Reshaping a minibinder for rubrerythrin

The target is bacterial rubrerythrin: MPIVFNAAEAFEMAQQIERNGARFYRKAADSNPAEASFLRQLADQEDEHLATFTELKNALPDRASESTAHDPDGEGSLYLQAIASGYVFDPKRDPSAILAGNETFQQIATTAIGLEKDSIVFYSGLKIVTLQQLGRDKLDLIIAEELQHIAWLSQKLDSK

The starting binder is: QKSAKDALLELALFFHENFDNLSPEEERKFFKLFFRFIKKHGLENFTVDDLEEFKKSFEEAIKQ

A model of the two together, with the target as the first chain:
């Protein structure tokens, strides 16, 4: 079933992505004592991103003004729909559900890097439906932080 | 061997890095070319070469 994203729905998807990420990292931390502090730090940052997306969603003007300013033909919404179609990733699927509790840190970090890459792909397109410069700056910061997560996870994989 | 997901990430980062320099019309050109390209190749079959072809086509389109 095709999903047509307006700005509110796009931010709701971003909230779900961050909620799923925090749940994934906390579940992984529960079964990986050596890395639990690091994994919980990542989960805490995902919670901060969730709060930011909640603020951005709550700051949206009436829906009619959104369609004329930054996505007049709906191309940004169609891009987000294609990305969230299930071929690239399915944001409705909870990635923590795949954790059995016996994964190595290498398995956790590899999965986490994939999830972080998916979020960056989605958030880059989300800039189109973000109606104000301050909100775009906040989104840029979130994207930079997700890239930092990939860097930290990759560094830990290289050190093992 | 780069995956379709990695190729899509590179495209997304290319867009992100250039977004503030695009006019609304150039943004629309990006997405129209993107949908043409995805229809031709499919999201699951995206390669590094396909990404480079798309970036080149977009760069040419905005120069006109």
């Amino acid at each position: 079933m095709p999903i047509v994203f307006n700005a509110a729905e796009a931010f709701e998807m971003a909230q779900q992505i961050e909620r799923n990420g925090a749940r994934f990292y906390r579940k992984a931390a529960d079964s990986n004592p050596a890395e639990a502090s690091f994994l919980r730090q990542l989960a805490d940052q995902e919670d901060e991103h969730l709060a930011t997306f909640t603020e951005l969603k709550n700051a949206l003007p009436d829906r009619a003004s959104e369609s004329t300013a930054h996505d007049p033909d709906g191309e940004g919404s169609l891009y987000l729909q294609a990305i969230a179609s299930g071929y690239v990733f399915d944001p409705k699927r909870d990635p923590s559900a795949i954790l059995a509790g016996n994964e190595t840190f290498q398995q956790i970090a590899t999965t986490a890097i994939g999830l972080e890459k998916d979020s960056i792909v989605f958030y880059s397109g989300l800039k189109i439906v973000t109606l104000q410069q301050l909100g775009r700056d906040k989104l840029d910061l979130i994207i930079a932080e997700e890239l930092q997560h990939i860097a930290w996870l990759s560094q830990k994989l290289d050190s093992k | 061997q780069k995956s379709a997901k990695d190729a899509l990430l590179e495209l997304a980062l290319f867009f992100h890095e250039n977004f503030d320099n695009l006019s609304p019309e150039e943004e629309r050109k990006f997405f129209k070319l993107f949908f043409r390209f995805i229809k031709k190749h499919g999201l699951e079959n995206f390669t590094v070469d396909d990404l480079e072809e798309f970036k080149k086509s977009f760069e040419e389109a905005i120069k006109q």

All structures and outcomes here are computed predictions, untested by experiment.

Binder residues run up to 64, and every higher number belongs to the target. The binder's Leu9, in its first helix, rests on the target's Lys117, Ile120 and Val121, while Phe35, in the second, lies against Leu78 and Tyr79. Do Leu9→Phe and Phe35→Asn tend to improve or spoil predicted binding? They improve it, and both are kept. Phe9 reaches on to Ile150, and Asn35 hydrogen-bonds to Glu75, including its backbone. Broader nonpolar cover and a polar partner could each contribute.

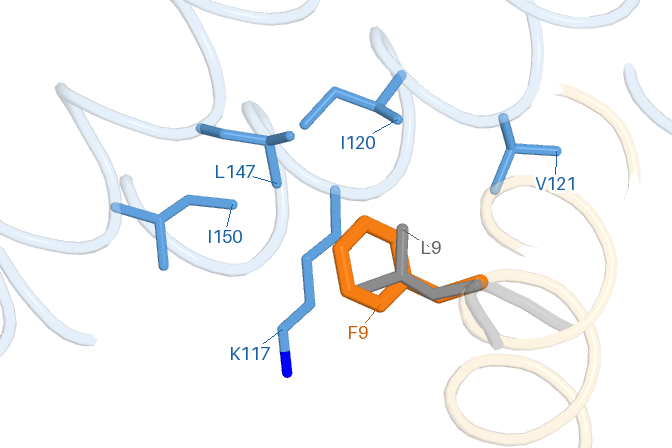
Leu9→Phe near the target's Lys117, Ile120, Val121 and Ile150, with the old side chain gray, the new one orange and the target blue. Throughout, dashed lines are the polar contacts of just the one model drawn; a bond that most other predictions lack is treated as absent in the text.

Next come Phe9→Met and, in the second helix, Glu27→Leu, Arg28→Glu and Lys32→Arg. Phe9 covers the patch just described, Glu27 hydrogen-bonds to the target's His70, and both basic residues pair with Asp73. What happens to modelled binding strength? It is about unchanged, so nothing is adopted. Met9 gives up Val121, Leu27 only grazes His70, and Glu28 faces Asp73's like charge. New hydrogen bonds from the binder's His16 may compensate.

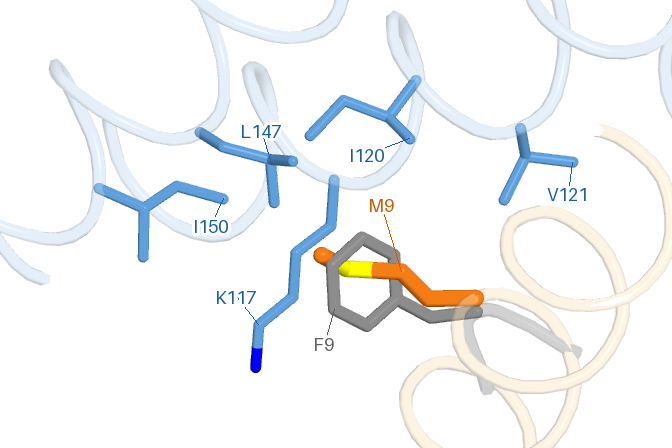
Phe9→Met beside the target's Lys117, Ile120, Val121 and Ile150.

In the first helix, Lys5 pairs with the target's Asp118 and touches Val88, and Phe19 leans on Lys127 and Arg136. Glu44, in a loop, meets Tyr87. Which is predicted to bind more tightly, the best design so far or one with Lys5→Arg, Phe19→Ser and Glu44→Lys? The new one, and all three carry forward. Arg5 keeps the salt bridge and hydrogen-bonds to Gly114's backbone, Ser19 hydrogen-bonds to Lys127, and Lys44 stays on Tyr87. Better-matched polar groups plausibly explain the gain.

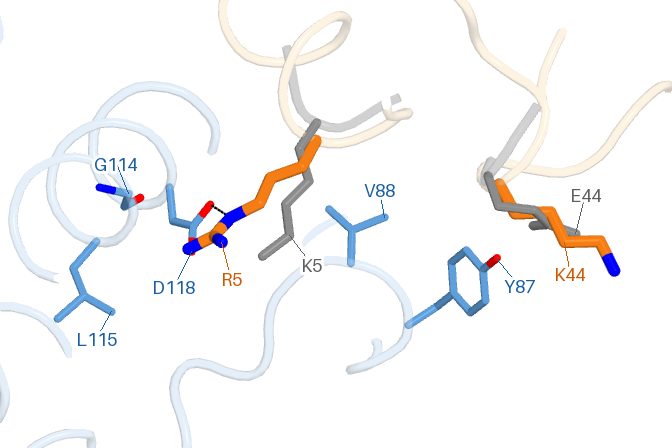
Lys5→Arg and Glu44→Lys with the target's Tyr87, Val88, Gly114 and Asp118.

Arg5 now holds the target's Asp118 and Gly114, and the small Ala12 sits on Ile120 and Val121. Do Arg5→Tyr and Ala12→Leu make a stronger or weaker binder in the model? Far weaker. Tyr5 forms hydrogen bonds but cannot supply a salt bridge, and Leu12 trades Ile120 for Ser124. Lost charge and crowding are both suspects.

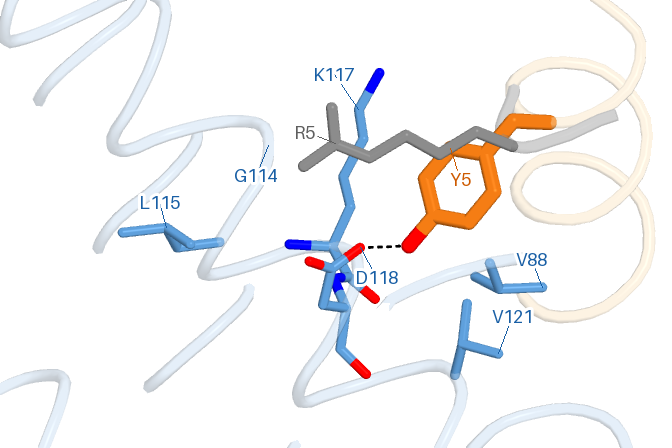
Arg5→Tyr among the target's Val88, Lys117, Asp118 and Val121.

Asp20 lies near the target's like-charged Asp140, Glu27 now pairs with Arg136, and Asn35 bonds to Glu75. With Asp20→Ser, Glu27→Leu and Asn35→Glu, is the design expected to bind less well? Yes, much less well. None of the new residues keeps a steady contact. Glu35 probably fits poorly because it lacks an amide donor and shares Glu75's charge, though the lost Arg136 pairing may also count.

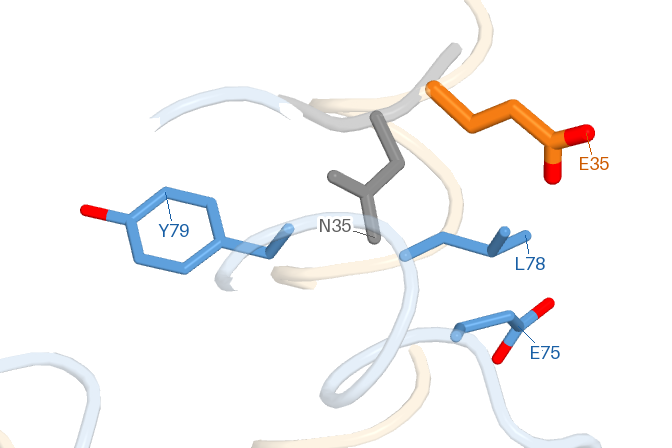
Asn35→Glu by the target's Glu75, Leu78 and Tyr79.

Along the first helix, Ala4 brushes the target's Val88, Leu8 nestles against Ile83, Val88 and Val121, Ala12 meets Ile120 and Val121, and His16 touches Asp140 and Ile143. True or false: Ala4→Val, Leu8→Trp, Ala12→Thr and His16→Arg would beat the best design so far? False, the prediction is worse. Trp8 adds a hydrogen bond to Tyr79 and Arg16 a salt bridge to Asp140, but Thr12 loses Ile120. The extra bulk may unsettle the helix.

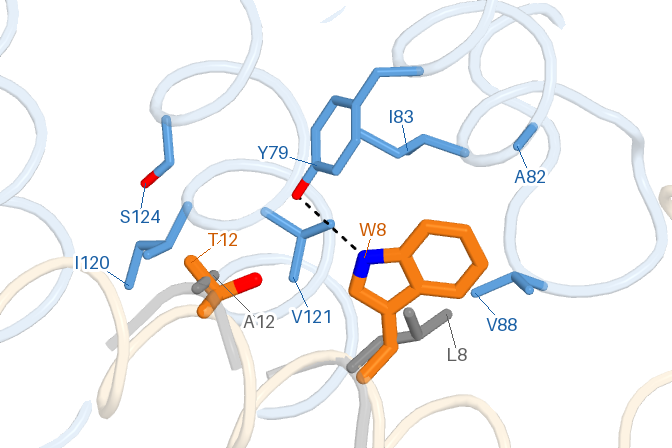
Leu8→Trp and Ala12→Thr with the target's Tyr79, Ile83, Val88, Ile120 and Val121.

His16 touches the target's Asp140 and Ile143, Ser19 bonds to Lys127, Asn35 bonds to Glu75, and Lys44 rests on Tyr87. Do His16→Phe, Ser19→Gly, Asn35→Leu and Lys44→Glu help or harm predicted binding? They harm it. Phe16 gains Leu147, but Gly19 and Leu35 forfeit their hydrogen bonds, a likely cost. Glycine also tends to loosen helices.

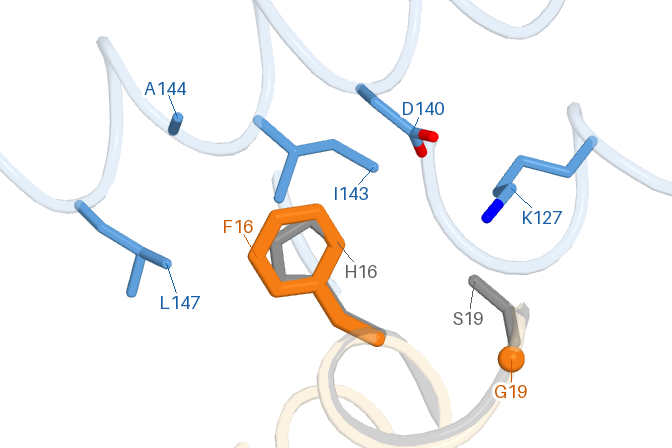
His16→Phe and Ser19→Gly near the target's Lys127, Asp140, Ile143 and Leu147.

Phe31, in the second helix, spans the target's Glu75, Tyr79, Gly125 and Ile128, and Leu43, in the loop, touches Val88. How do Phe31→Met and Leu43→Lys affect computed binding strength? It falls. Met31 misses Gly125, while Lys43 leaves Val88 for Tyr87, perhaps because a charge suits that nonpolar spot poorly.

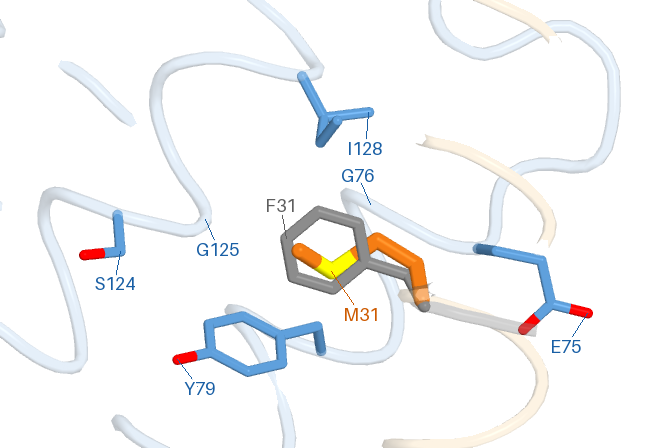
Phe31→Met against the target's Glu75, Tyr79, Gly125 and Ile128.

Ala12 sits on the target's Ile120 and Val121, Phe15 on Ser124 and Phe34 on Tyr79, while Glu27 pairs with Arg136. After Ala12→Asn, Phe15→Met, Glu27→Met and Phe34→Gln, which design does the model favor? The best design so far. Asn12 leaves its nonpolar partners and bonds to Tyr79, Met15 hardly reaches Ser124, and Met27 loses the salt bridge. The new hydrogen bond apparently cannot repay those losses.

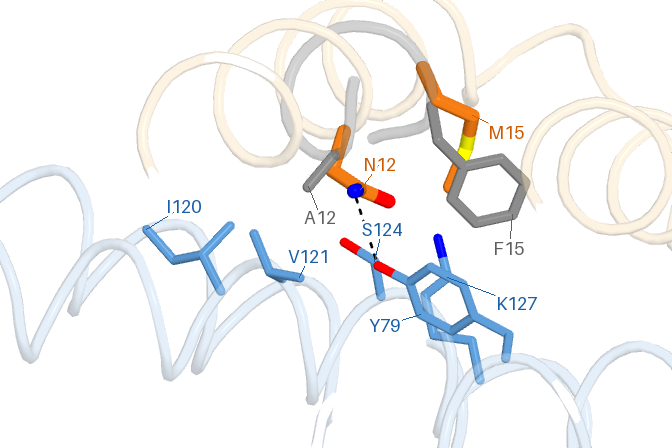
Ala12→Asn and Phe15→Met with the target's Tyr79, Ile120, Val121 and Ser124.

Ser19 bonds to the target's Lys127, Phe31 lies between Tyr79 and Ile128, Lys32 touches Glu75, and Lys44 meets Tyr87. Is predicted binding stronger or weaker with Ser19→Ile, Phe31→Tyr, Lys32→Glu and Lys44→Met? Weaker. Ile19 cannot hydrogen-bond, Tyr31 swaps Gly125 for Gly76, and Met44 loses contact. Glu32 puts acid against acid, which may add to the penalty.

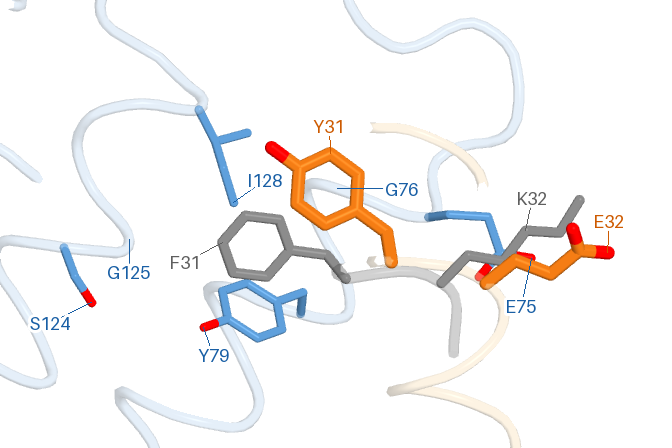
Phe31→Tyr and Lys32→Glu beside the target's Glu75, Gly76, Tyr79 and Ile128.

Arg5 pairs with the target's Asp118, His16 touches Asp140 and Ile143, and Phe31 covers Tyr79, Gly125 and Ile128. Do Arg5→Trp, His16→Asn and Phe31→Leu lower the expected affinity? Yes. Asn16 bonds to Ser124 and Lys127, and Leu31 keeps most of its partners. However, Trp5 forms no salt bridge and the binder's Leu8 loses three nonpolar contacts, suggesting a displaced first helix.

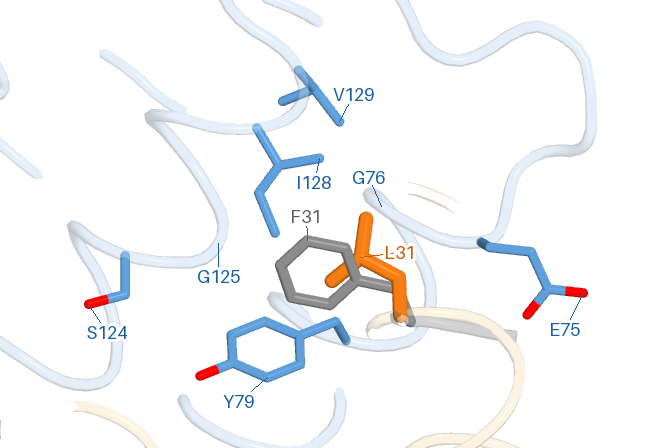
Phe31→Leu near the target's Glu75, Tyr79, Gly125 and Ile128.

Phe31 and its neighbor Lys32 both touch the target's Glu75, with the ring extending to Tyr79, Gly125 and Ile128. True or false: Phe31→Val with Lys32→Met comes out ahead in the model? False, it roughly ties and is not kept. Val31 still reaches Tyr79 and Ile128, and Met32 stays on Glu75. So neither the ring nor the Gly125 contact seems essential, and earlier losses involving position 31 may stem from the accompanying replacements.

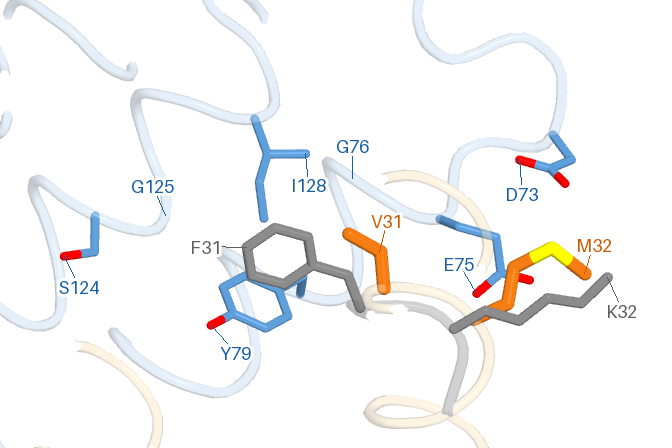
Phe31→Val and Lys32→Met with the target's Glu75, Tyr79 and Ile128.

His16 lies against the target's Asp140 and Ile143, and Lys32 against Glu75. Do His16→Leu and Lys32→Arg improve or spoil predicted binding? They improve it, and both are kept. Leu16 retains Ile143, leaves Asp140 and touches Ser124, while Arg32 makes a salt bridge with Asp73. A compact nonpolar side chain and an added charge pair may share the credit.

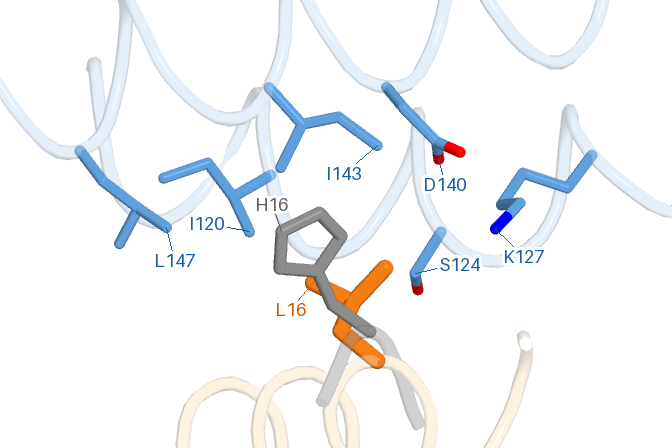
His16→Leu among the target's Ser124, Asp140 and Ile143.

Leu8 contacts the target's Ile83, Val88 and Val121, Phe9 now reaches Leu147 as well as Ile150, Glu27 pairs with Arg136, and Phe34 meets Tyr79. What do Leu8→Phe, Phe9→Tyr, Glu27→Tyr and Phe34→Tyr do to modelled binding strength? It drops sharply. Phe8 loses Ile83, Tyr9 loses Leu147 and Ile150, and Tyr27 exchanges the salt bridge for contact with Leu131. Tyr9's hydroxyl may be unwelcome on so nonpolar a patch.

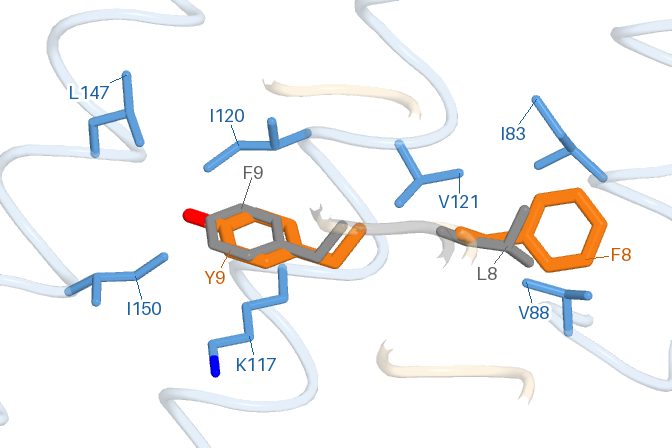
Leu8→Phe and Phe9→Tyr with the target's Ile83, Val88, Val121, Leu147 and Ile150.

Ala4 has no lasting contact, whereas Phe9 stretches from the target's Lys117 to Ile150. Which should bind more tightly, the best design so far or one with Ala4→Leu and Phe9→Ala? The prediction favors the existing design by a wide margin. Ala9 retains only Lys117, and Leu4 merely skims Tyr87 and Val88. Uncovering the nonpolar patch is the likeliest cause.

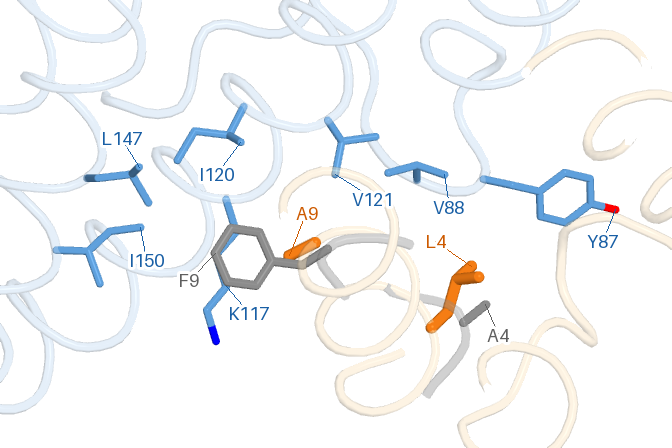
Ala4→Leu and Phe9→Ala near the target's Tyr87, Val88, Lys117, Ile120 and Ile150.

Arg28 rests on the target's Pro72, and Leu43 on Val88. Do Arg28→Lys and Leu43→Met give a stronger or weaker predicted binder? Weaker. Yet Lys28 forms a salt bridge with Asp73, and Met43 adds Ala82 and Ile83, so the contacts do not readily explain the result.

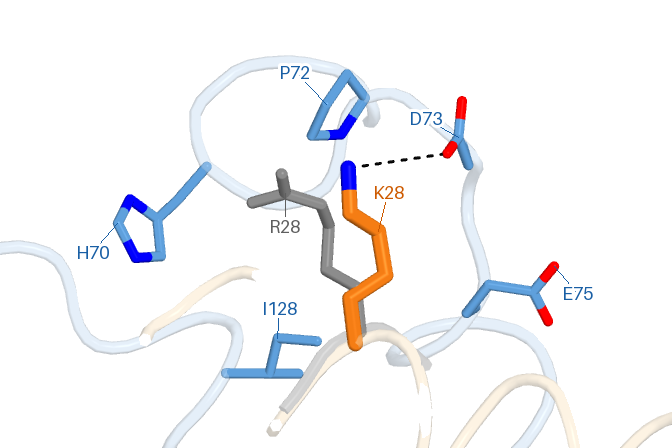
Arg28→Lys beside the target's Pro72 and Asp73.

Leu8 bridges the target's Ile83, Val88 and Val121, and Phe15 lies on Ser124. With Leu8→Met and Phe15→Ala, is binding computed to be poorer? Yes, far poorer. Met8 holds only Val121, and Ala15 leaves Ser124 and scarcely reaches Ile128. Both changes probably leave the first helix less snugly seated.

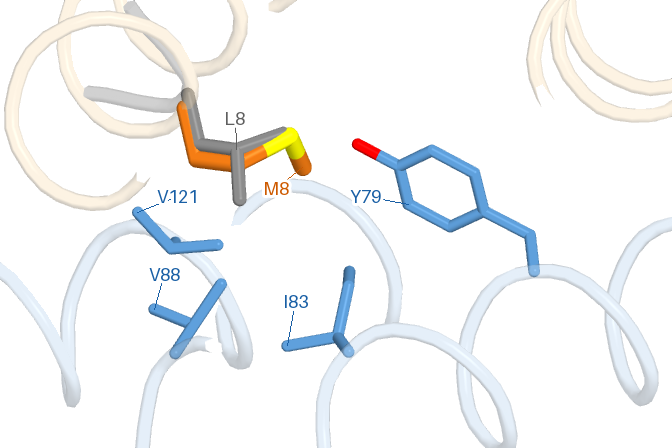
Leu8→Met with the target's Tyr79, Ile83, Val88 and Val121.

Leu11, in the first helix, just grazes the target's Tyr79, while Gln1 at the tip and Phe30 and His41 in the second helix have no steady contact. True or false: Gln1→Asn, Leu11→Phe, Phe30→Met and His41→Ile would outperform the best design so far? True, as predicted, and all four are kept. Phe11 settles against Tyr79, and the binder's Phe15 gains Lys127 and Ile128. The meeting of rings is a plausible cause, though the other three replacements, still out of contact, could act through the fold.

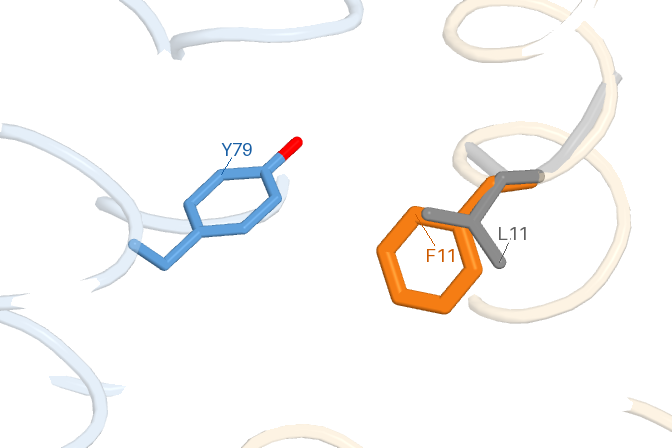
Leu11→Phe next to the target's Tyr79.

This design is the best overall, predicted to bind far better than the start and with a confidently modelled interface: NKSARDALFEFALFFLENSDNLSPEEERKMFRLFNRFIKKIGLKNFTVDDLEEFKKSFEEAIKQ

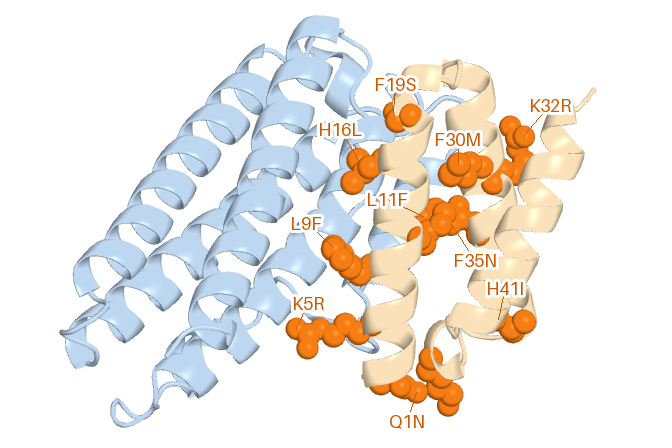
The final complex, with the target pale blue, the binder pale orange and side chains that differ from the start as orange spheres.

Since replacements always came in groups, each preference is an inference. The predictions favor a nonpolar face on the binder's first helix: Leu8 against the target's Ile83, Val88 and Val121, Phe9 across Ile120 and Ile150, a small Ala12, a large Phe15 by Ser124, and Leu16 on Ile143. The target's Tyr79 is covered by Phe11, Phe31 and Phe34, although valine appears tolerable at 31.

Around that core, the predictions favor matched polar partners: Arg5 for the target's Asp118, Ser19 for Lys127, Glu27 for Arg136, Arg32 for Asp73 and Asn35 for Glu75. They disfavor aromatic rings at binder positions 5 and 8, alanine or tyrosine at 9, larger residues at 12, smaller ones at 15, and acids facing the target's Glu75.